Designing a minibinder against Rhizobium MutT

A tryptophan on a helix, close to a stretch rich in arginine and lysine, marks the binding site on the target, the DNA mismatch repair protein MutT from Rhizobium.

Target sequence: MEKPTSDPQQPSQPQSQQIGAICMRSQADGPEVLMITTRDTRRWMIPKGWPIDGLTPQEVAEREAWEEAGVVGKVKRKVFGEFRYVKILSDGREIEPLVSVYLIKVRRRKKRFPEMAERNVIWMKPAEAARHVREPELRKLLLAVARRFGGHHDLSPS

Starting binder, 65 residues: VPFFAENSEGEESEEEDYTLEEALYAYAITLRRLREGPGSARPKFEKVARFFRREIRAALERMAQ

Predicted structure:
Amino acid sequence: MEKPTSDPQQPSQPQSQQIGAICMRSQADGPEVLMITTRDTRRWMIPKGWPIDGLTPQEVAEREAWEEAGVVGKVKRKVFGEFRYVKILSDGREIEPLVSVYLIKVRRRKKRFPEMAERNVIWMKPAEAARHVREPELRKLLLAVARRFGGHHDLSPS
Amino acid sequence: VPFFAENSEGEESEEEDYTLEEALYAYAITLRRLREGPGSARPKFEKVARFFRREIRAALERMAQ
């Protein structure tokens, strides 16, 4: 059944799904989000990882945030949003994983965590974080954090 | 409304050690991954398990004073 009309514009797979976490805290001048560097290209990103059988997505988000950034906090039940990114497999093929993103309200940070030697971990204002990520959909999610959680303070830098 | 008590000191965000509960939880998750996960991931999770055994010991020592 092959119809050459209005092709599915989707890539033939985001059959790969990942789970990510926007780890946030409230500050007097608005929210901040926790950003990490990727191990390979040292680009700014949020914590994320593959699903784990037997764990809920929220449990995976909590685990990834903790293993990659030392975060301990409360994971919100509802998904916050999604973004796609391009990943090059070892055989040269491209896939576009879809990352389901959960909010985590950070309670504490640990000074030691499993990946600390491989990651820089920095709090950023959400608008700053948005300027440092490459994925347009992730940029929009970070800006949404600023809008949704920043209504009680002036966030205008200029 | 703050998420938790503000820490105006410590740009390293409280420099918190693990409590015993936190280290045990992480250790249990890691052990489950070792039991149920693929053999190819075993060296990674064995490393993680050693990390949390150390943190469990450290937490016990702090509790004992």
């Amino acid at each position: 059944m092959e119809k050459p009309t209005s092709d599915p514009q989707q890539p033939s797979q985001p059959q790969s799904q990942q789970i990510g976490a926007i780890c946030m805290r409230s500050q007097a001048d608005g929210p901040e989000v926790l950003m990490i560097t990727t191990r390979d290209t040292r680009r700014w990103m949020i914590p994320k990882g593959w699903p784990i059988d037997g764990l809920t997505p929220q449990e995976v988000a909590e685990r990834e945030a903790w293993e990659e950034a030392g975060v301990v906090g409360k994971v919100k039940r509802k998904v916050f949003g999604e973004f796609r990114y391009v990943k090059i497999l070892s055989d040269g093929r491209e896939i576009e994983p879809l990352v389901s993103v959960y909010l985590i309200k950070v309670r504490r940070r640990k000074k030691r965590f499993p990946e600390m030697a491989e990651r820089n971990v920095i709090w950023m204002k959400p608008a700053e974080a948005a300027r440092h990520v490459r994925e347009p959909e992730l940029r929009k999610l970070l800006l949404a954090v600023a809008r949704r959680f920043g209504g009680h303070h002036d966030l205008s830098p200029s | 409304v703050p998420f938790f008590a503000e820490n105006s000191e410590g740009e390293e965000s409280e420099e918190e050690d693990y409590t015993l509960e936190e280290a045990l939880y992480a250790y249990a998750i890691t052990l489950r991954r070792l039991r149920e996960g693929p053999g190819s991931a075993r060296p990674k999770f064995e490393k993680v398990a050693r990390f949390f055994r150390r943190e469990i010991r450290a937490a016990l020592e702090r509790m004992a004073q």

Every structure and binding outcome described here is computed rather than measured.

The tryptophan is the target's Trp66, and the basic stretch runs from Arg107 to Arg112. The binder meets them with two helices and a long, acidic N-terminal loop. All mutations are in the binder. Each mutant is made from the parent, meaning the best design so far, and replaces it only by coming out ahead in the prediction.

1. Problem: What does D17Q do in the binder's long loop? Solution: Predicted affinity is lower, and the parent stays. Asp17 forms a salt bridge with the target's Arg112 and a backbone hydrogen bond to its Lys110. Glutamine has no charge to offer the arginine, which may explain the loss, though the mutant cannot be placed reliably on the target.

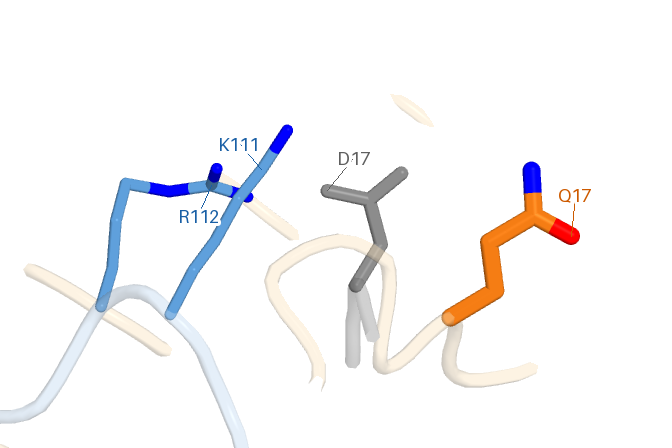
D17Q overlaid on the parent's pose, with the old side chain in gray, the new one in orange, and target Lys111 and Arg112 in blue. Here and below, any dashes link polar atoms that lie close in one sampled model; only those that persist from model to model count as bonds in the text.

2. Problem: How does F51K, in the second helix, fare? Solution: It is predicted to bind far worse and is dropped. Phe51 rests against the target's Arg112, Phe113 and Pro114, whereas the lysine mutant has no dependable binding geometry. The likely cost is twofold: a broad nonpolar ring disappears, and a positive charge arrives beside an arginine.

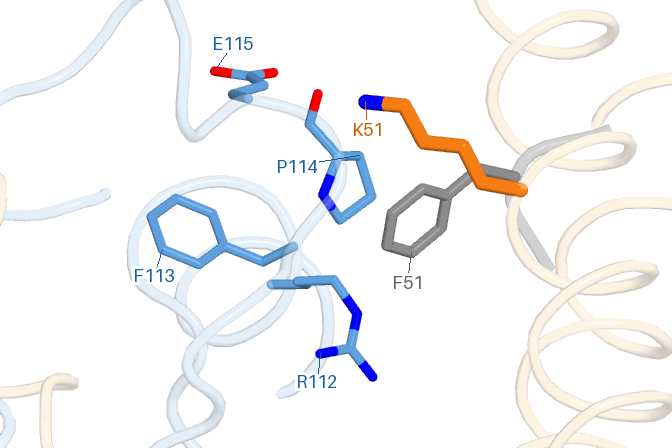
F51K overlaid on the parent's pose, beside target Arg112, Phe113, Pro114 and Glu115.

3. Problem: What follows from Y18H, just before the first helix? Solution: Predicted affinity is about the same, so tyrosine stays. Both rings hydrogen-bond to target Trp66 and lie against it and Lys110. Histidine gives up the packing and backbone hydrogen bond with target Arg112. The binder shifts, however, and its Ala26, Lys44 and Lys47 gain polar contacts with target Arg63, Glu68 and Glu118, respectively, which may compensate.

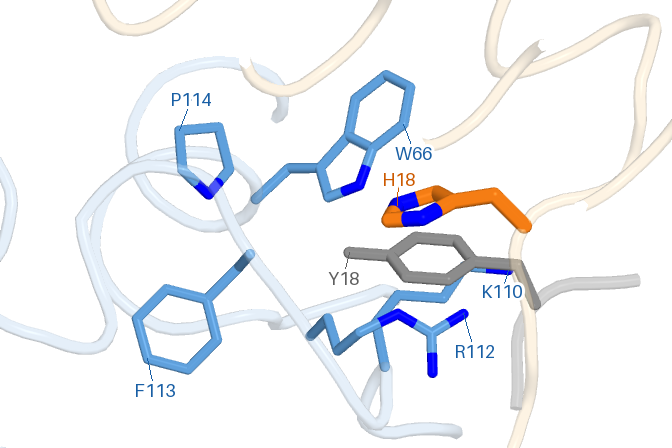
Y18H among target Trp66, Lys110, Arg112, Phe113 and Pro114.

4. Problem: What is the effect of E22Y in the first helix? Solution: The mutant is level with the parent in the prediction and is not kept. Glu22 pairs with target Arg108 and Lys110, while tyrosine finds no lasting partner. The binder also moves, and its Glu16 loses contact with target Arg108, Arg109 and Lys111. The contacts do not explain why these losses are tolerated.

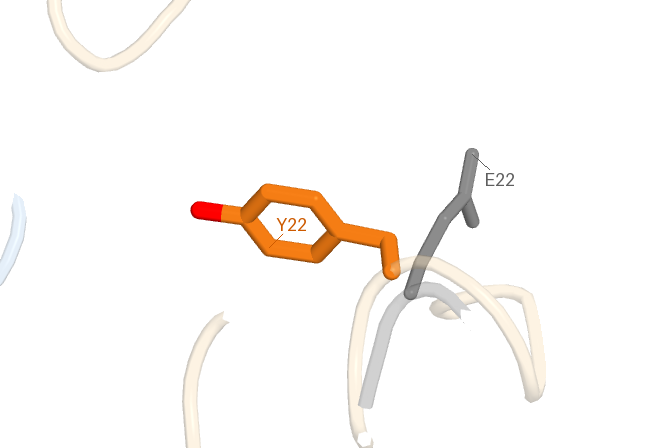
E22Y with the parent overlaid on the new pose and no target residue near enough to draw.

5. Problem: How does the shorter side chain of E55D perform in the second helix? Solution: The predicted effect is neutral, and Glu55 remains. Although the pose shifts, aspartate makes the same salt bridge to target Arg112 as glutamate. Either acid seems able to reach this long, flexible partner.

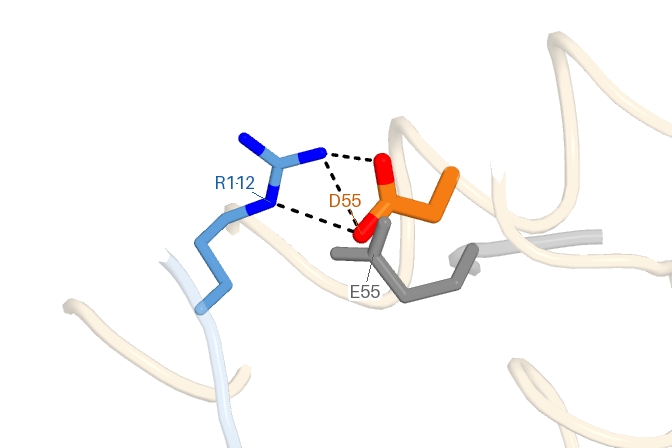
E55D beside target Arg112.

6. Problem: What happens with F52L, also in the second helix? Solution: Predicted affinity is far higher, and this mutant becomes the parent. Phe52 touches target Trp66 and Pro114. Leucine keeps only Trp66, but the binder repositions and its Val48 now meets target Glu67. A smaller hydrophobic side chain may let the helix settle more comfortably, even though that residue itself touches less of the target.

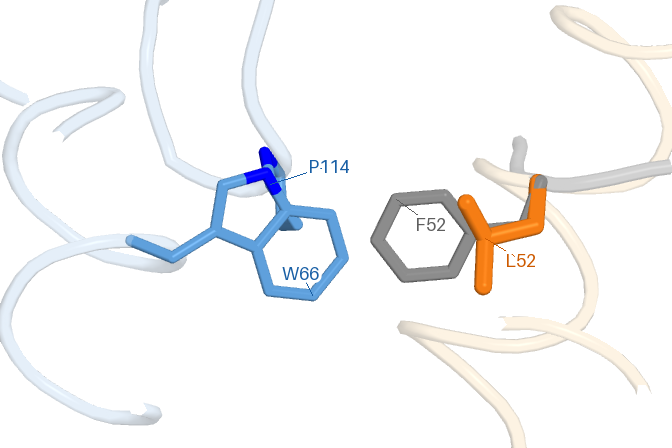
F52L beside target Trp66 and Pro114.

7. Problem: How does E55H compare with the parent? Solution: It comes out far behind in the prediction and is discarded. In this parent, Glu55 both lies along target Arg112 and forms a salt bridge with it. With histidine, the binder's placement is uncertain. Since aspartate is tolerated and histidine is mostly uncharged, negative charge is probably what this position needs.

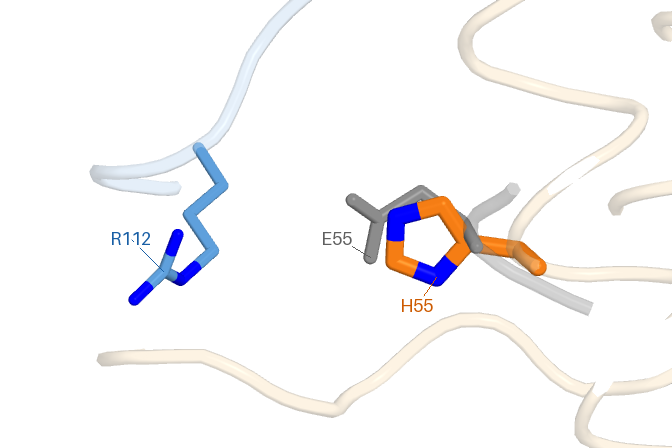
E55H beside target Arg112.

8. Problem: What does the charge reversal E6K do early in the long loop? Solution: Predicted binding hardly changes, and the parent stands. Glu6 only grazes target Arg107, and lysine makes no consistent contact. There seems to be little interaction here to lose.

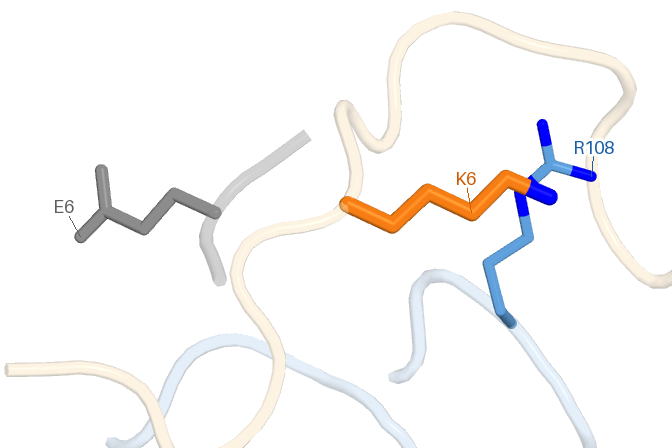
E6K near target Arg108, with the parent overlaid on the new pose.

9. Problem: What does the charge reversal R33D do in the first helix? Solution: The mutant is predicted to bind better and becomes the parent. Arg33 touches target Leu55 but sits close to the positive charge of target Arg63. Aspartate forms a salt bridge with that arginine, and the binder's Pro38 gains contact with target Ile52. Turning repulsion into attraction is the likely benefit.

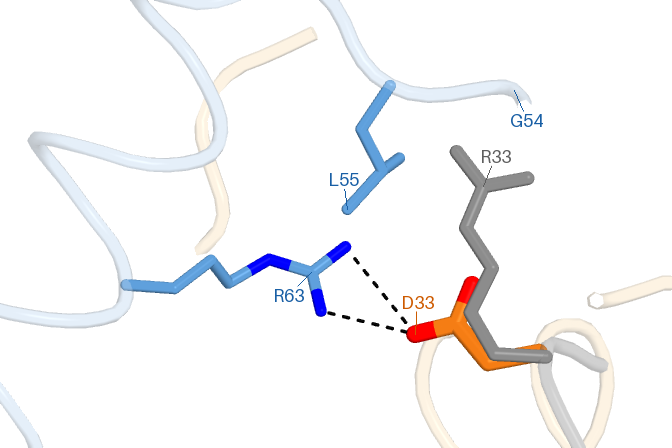
R33D with target Gly54, Leu55 and Arg63.

10. Problem: Where does E11D, in the long loop, leave the design? Solution: Predicted affinity is essentially unchanged, and Glu11 stays. Glutamate brushes target Arg107, while the shorter aspartate has no stable partner. So faint a contact probably contributes little.

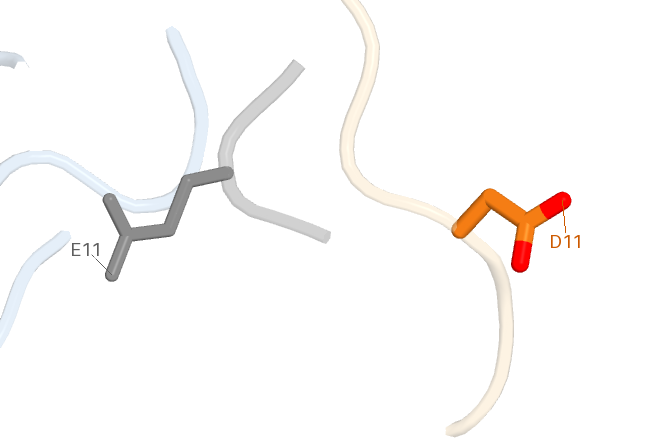
E11D with the parent overlaid on the new pose and no target residue in drawing range.

11. Problem: What comes of combining E15S in the loop with L52F in the second helix? Solution: The predicted effect is negative, and neither is kept. Ser15 preserves the main-chain hydrogen bond of Glu15 with target Arg109, and Phe52 touches target Trp66 as leucine does. The binder's Glu16 loses its packing against target Lys110. Mutant 6 makes the returning phenylalanine the likelier cause, but serine is not tested alone.

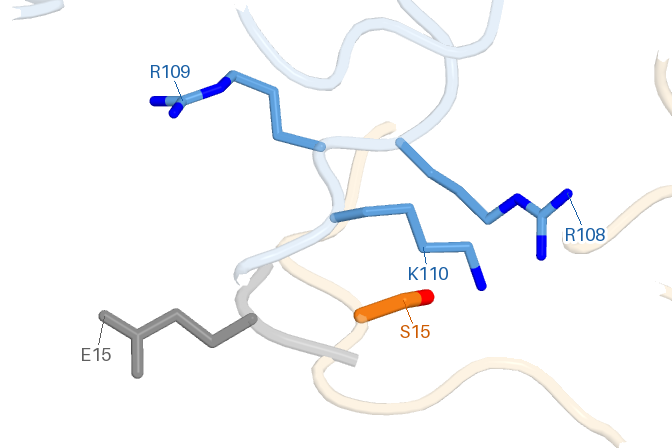
E15S near target Arg108, Arg109 and Lys110, with the parent overlaid on the new pose.

12. Problem: How do E6F in the loop and K47R in the second helix fare together? Solution: The prediction is roughly a tie, so the parent stays. Glu6, which in this parent forms a salt bridge with target Arg107, gives way to a ring that only skims target Arg108. Arg47 retains the lysine's salt bridge to target Glu118 and adds a hydrogen bond to the backbone of target Pro114. Loss and gain may cancel, or both may be small.

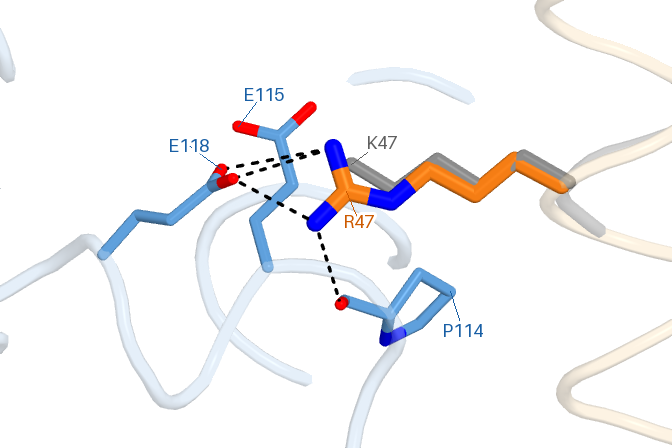
K47R with target Pro114, Glu115 and Glu118.

13. Problem: What does V1R do at the binder's N-terminus? Solution: It is predicted to bind about as well as the parent and is not adopted. Valine and arginine both hydrogen-bond to target Glu59 through their backbone, which presumably makes the side chain a minor matter.

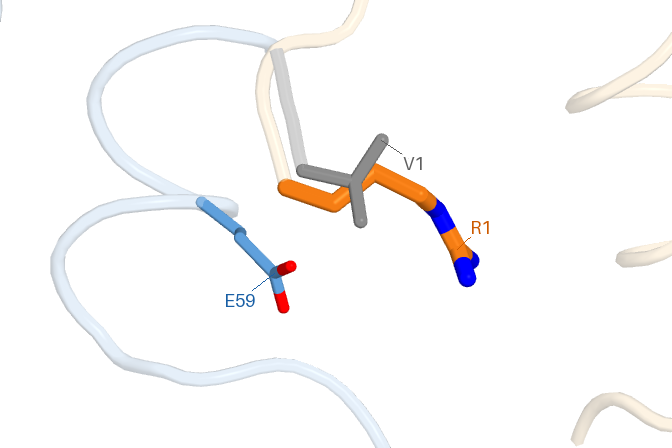
V1R beside target Glu59.

14. Problem: What is the joint effect of the loop mutations V1K and S13W? Solution: Predicted affinity holds steady, and neither is carried forward. Lys1 keeps the backbone hydrogen bond to target Glu59. Ser13 pairs its main chain with that of target Arg109, whereas Trp13 pairs with target Arg107 and leans on Arg108. The extra bulk brings no evident advantage in this combination.

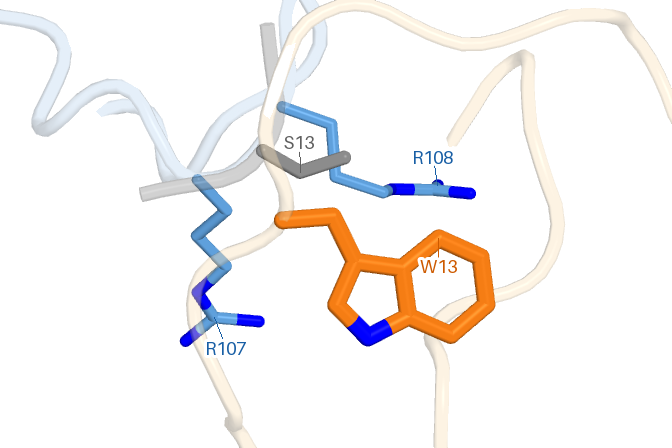
S13W with target Arg107 and Arg108.

15. Problem: How does the design respond to P2S, near the N-terminus? Solution: The predicted effect is negligible, and proline remains. Pro2 makes only glancing contact with target Glu62, while serine hydrogen-bonds to it. Such a bond near a chain end may do little more than replace one with water.

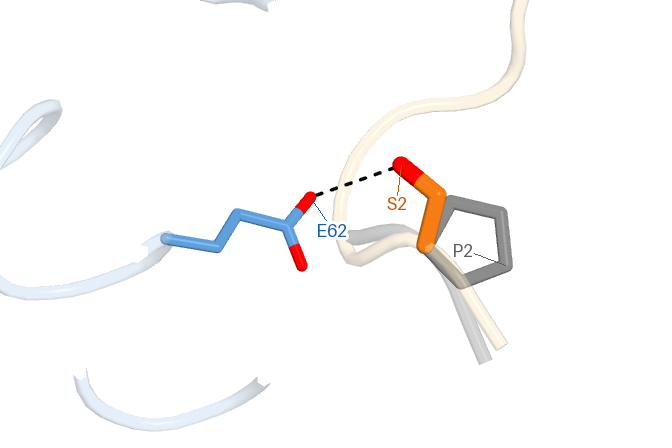
P2S beside target Glu62.

16. Problem: What happens when V1K accompanies D33Y in the first helix? Solution: The pair comes out behind in the prediction and is dropped. Tyr33 lies against target Leu55 and Arg63 but lacks the aspartate's salt bridge, and Lys1 loses the backbone hydrogen bond to target Glu59. The binder's Pro38 leaves target Ile52, while its Phe3 meets target Glu62. Because V1K is tolerated in mutant 14, the missing acid is the more plausible cause, although it is not isolated here.

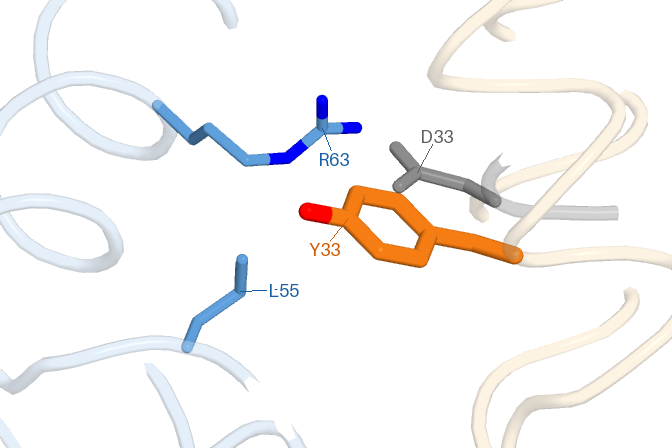
D33Y with target Leu55 and Arg63.

17. Problem: What does E11W, a large aromatic substitution in the loop, do? Solution: Predicted binding is much the same, and the parent is retained. Like glutamate, tryptophan scarcely reaches target Arg107. Together with E11D, this suggests that position 11 lies at the margin of the interface.

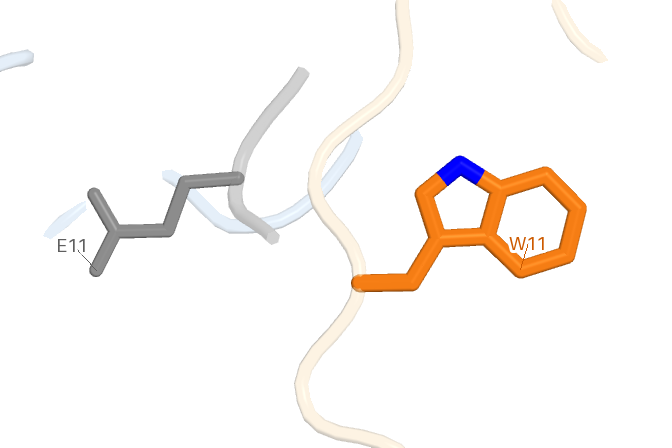
E11W with the parent overlaid on the new pose and no target residue close enough to show.

18. Problem: How do the loop mutations A5P and E15G perform together? Solution: Predicted affinity is higher, and both are kept. Ala5 makes a backbone hydrogen bond to target Arg108, which Pro5 only brushes. Gly15 retains the glutamate's main-chain pairing with target Arg109. The binder's Phe3 gains packing against target Glu62, while its Glu16 loses packing against target Lys110. Proline restricts a backbone and glycine frees it, so the loop may fit differently, but the contacts give no clear explanation and neither mutation can be credited alone.

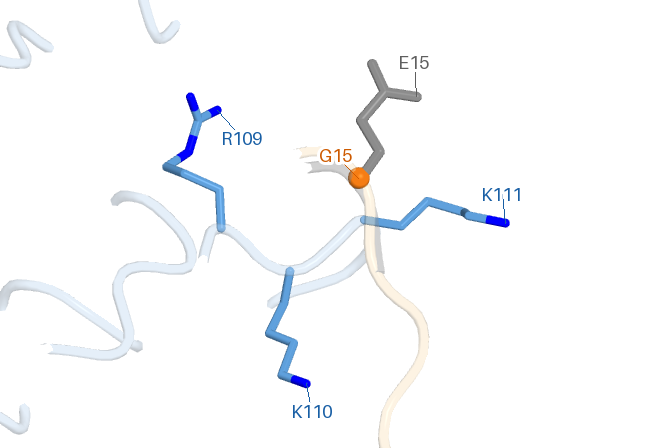
E15G with target Arg109, Lys110 and Lys111.

The best design overall is mutant 18, which carries A5P, E15G, R33D and F52L and is predicted to bind far better than the start, with a confidently modelled interface.

Final sequence: VPFFPENSEGEESEGEDYTLEEALYAYAITLRDLREGPGSARPKFEKVARFLRREIRAALERMAQ

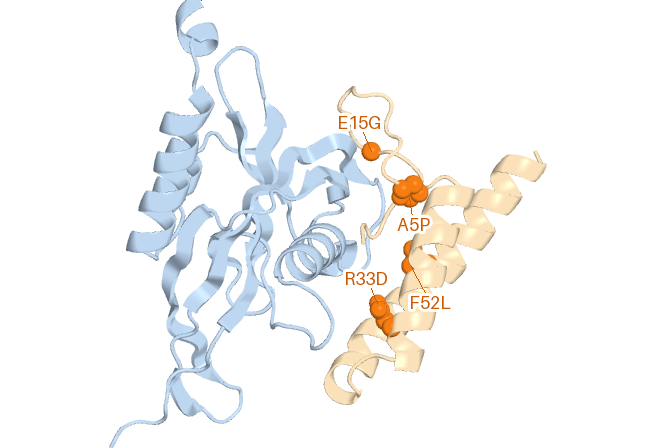
The whole final complex, with the target in pale blue, the binder in pale orange and the side chains that differ from the start as orange spheres.

What does this target want from a binder? The predictions favor a hydrophobic patch around target Trp66, supplied by the binder's Phe3, Phe4, Tyr18, Val48, Phe51 and Leu52. They prefer leucine to phenylalanine at position 52, and phenylalanine to lysine at 51, where the ring also covers target Arg112 to Pro114. Position 18 accepts tyrosine or histidine, both rings that can hydrogen-bond.

Around that patch, the predictions favor binder acids facing target arginines: Asp33 for Arg63, and Asp17 plus either acid at 55 for Arg112. Binder residues 13, 15 and 16 pair their backbones with the target's basic stretch, while the side chains at binder positions 1, 2, 6, 11 and 22 appear to matter little. The changes to avoid, as modelled, are a positive charge at 33 or 51, phenylalanine at 52, and loss of the acid at 17, 33 or 55.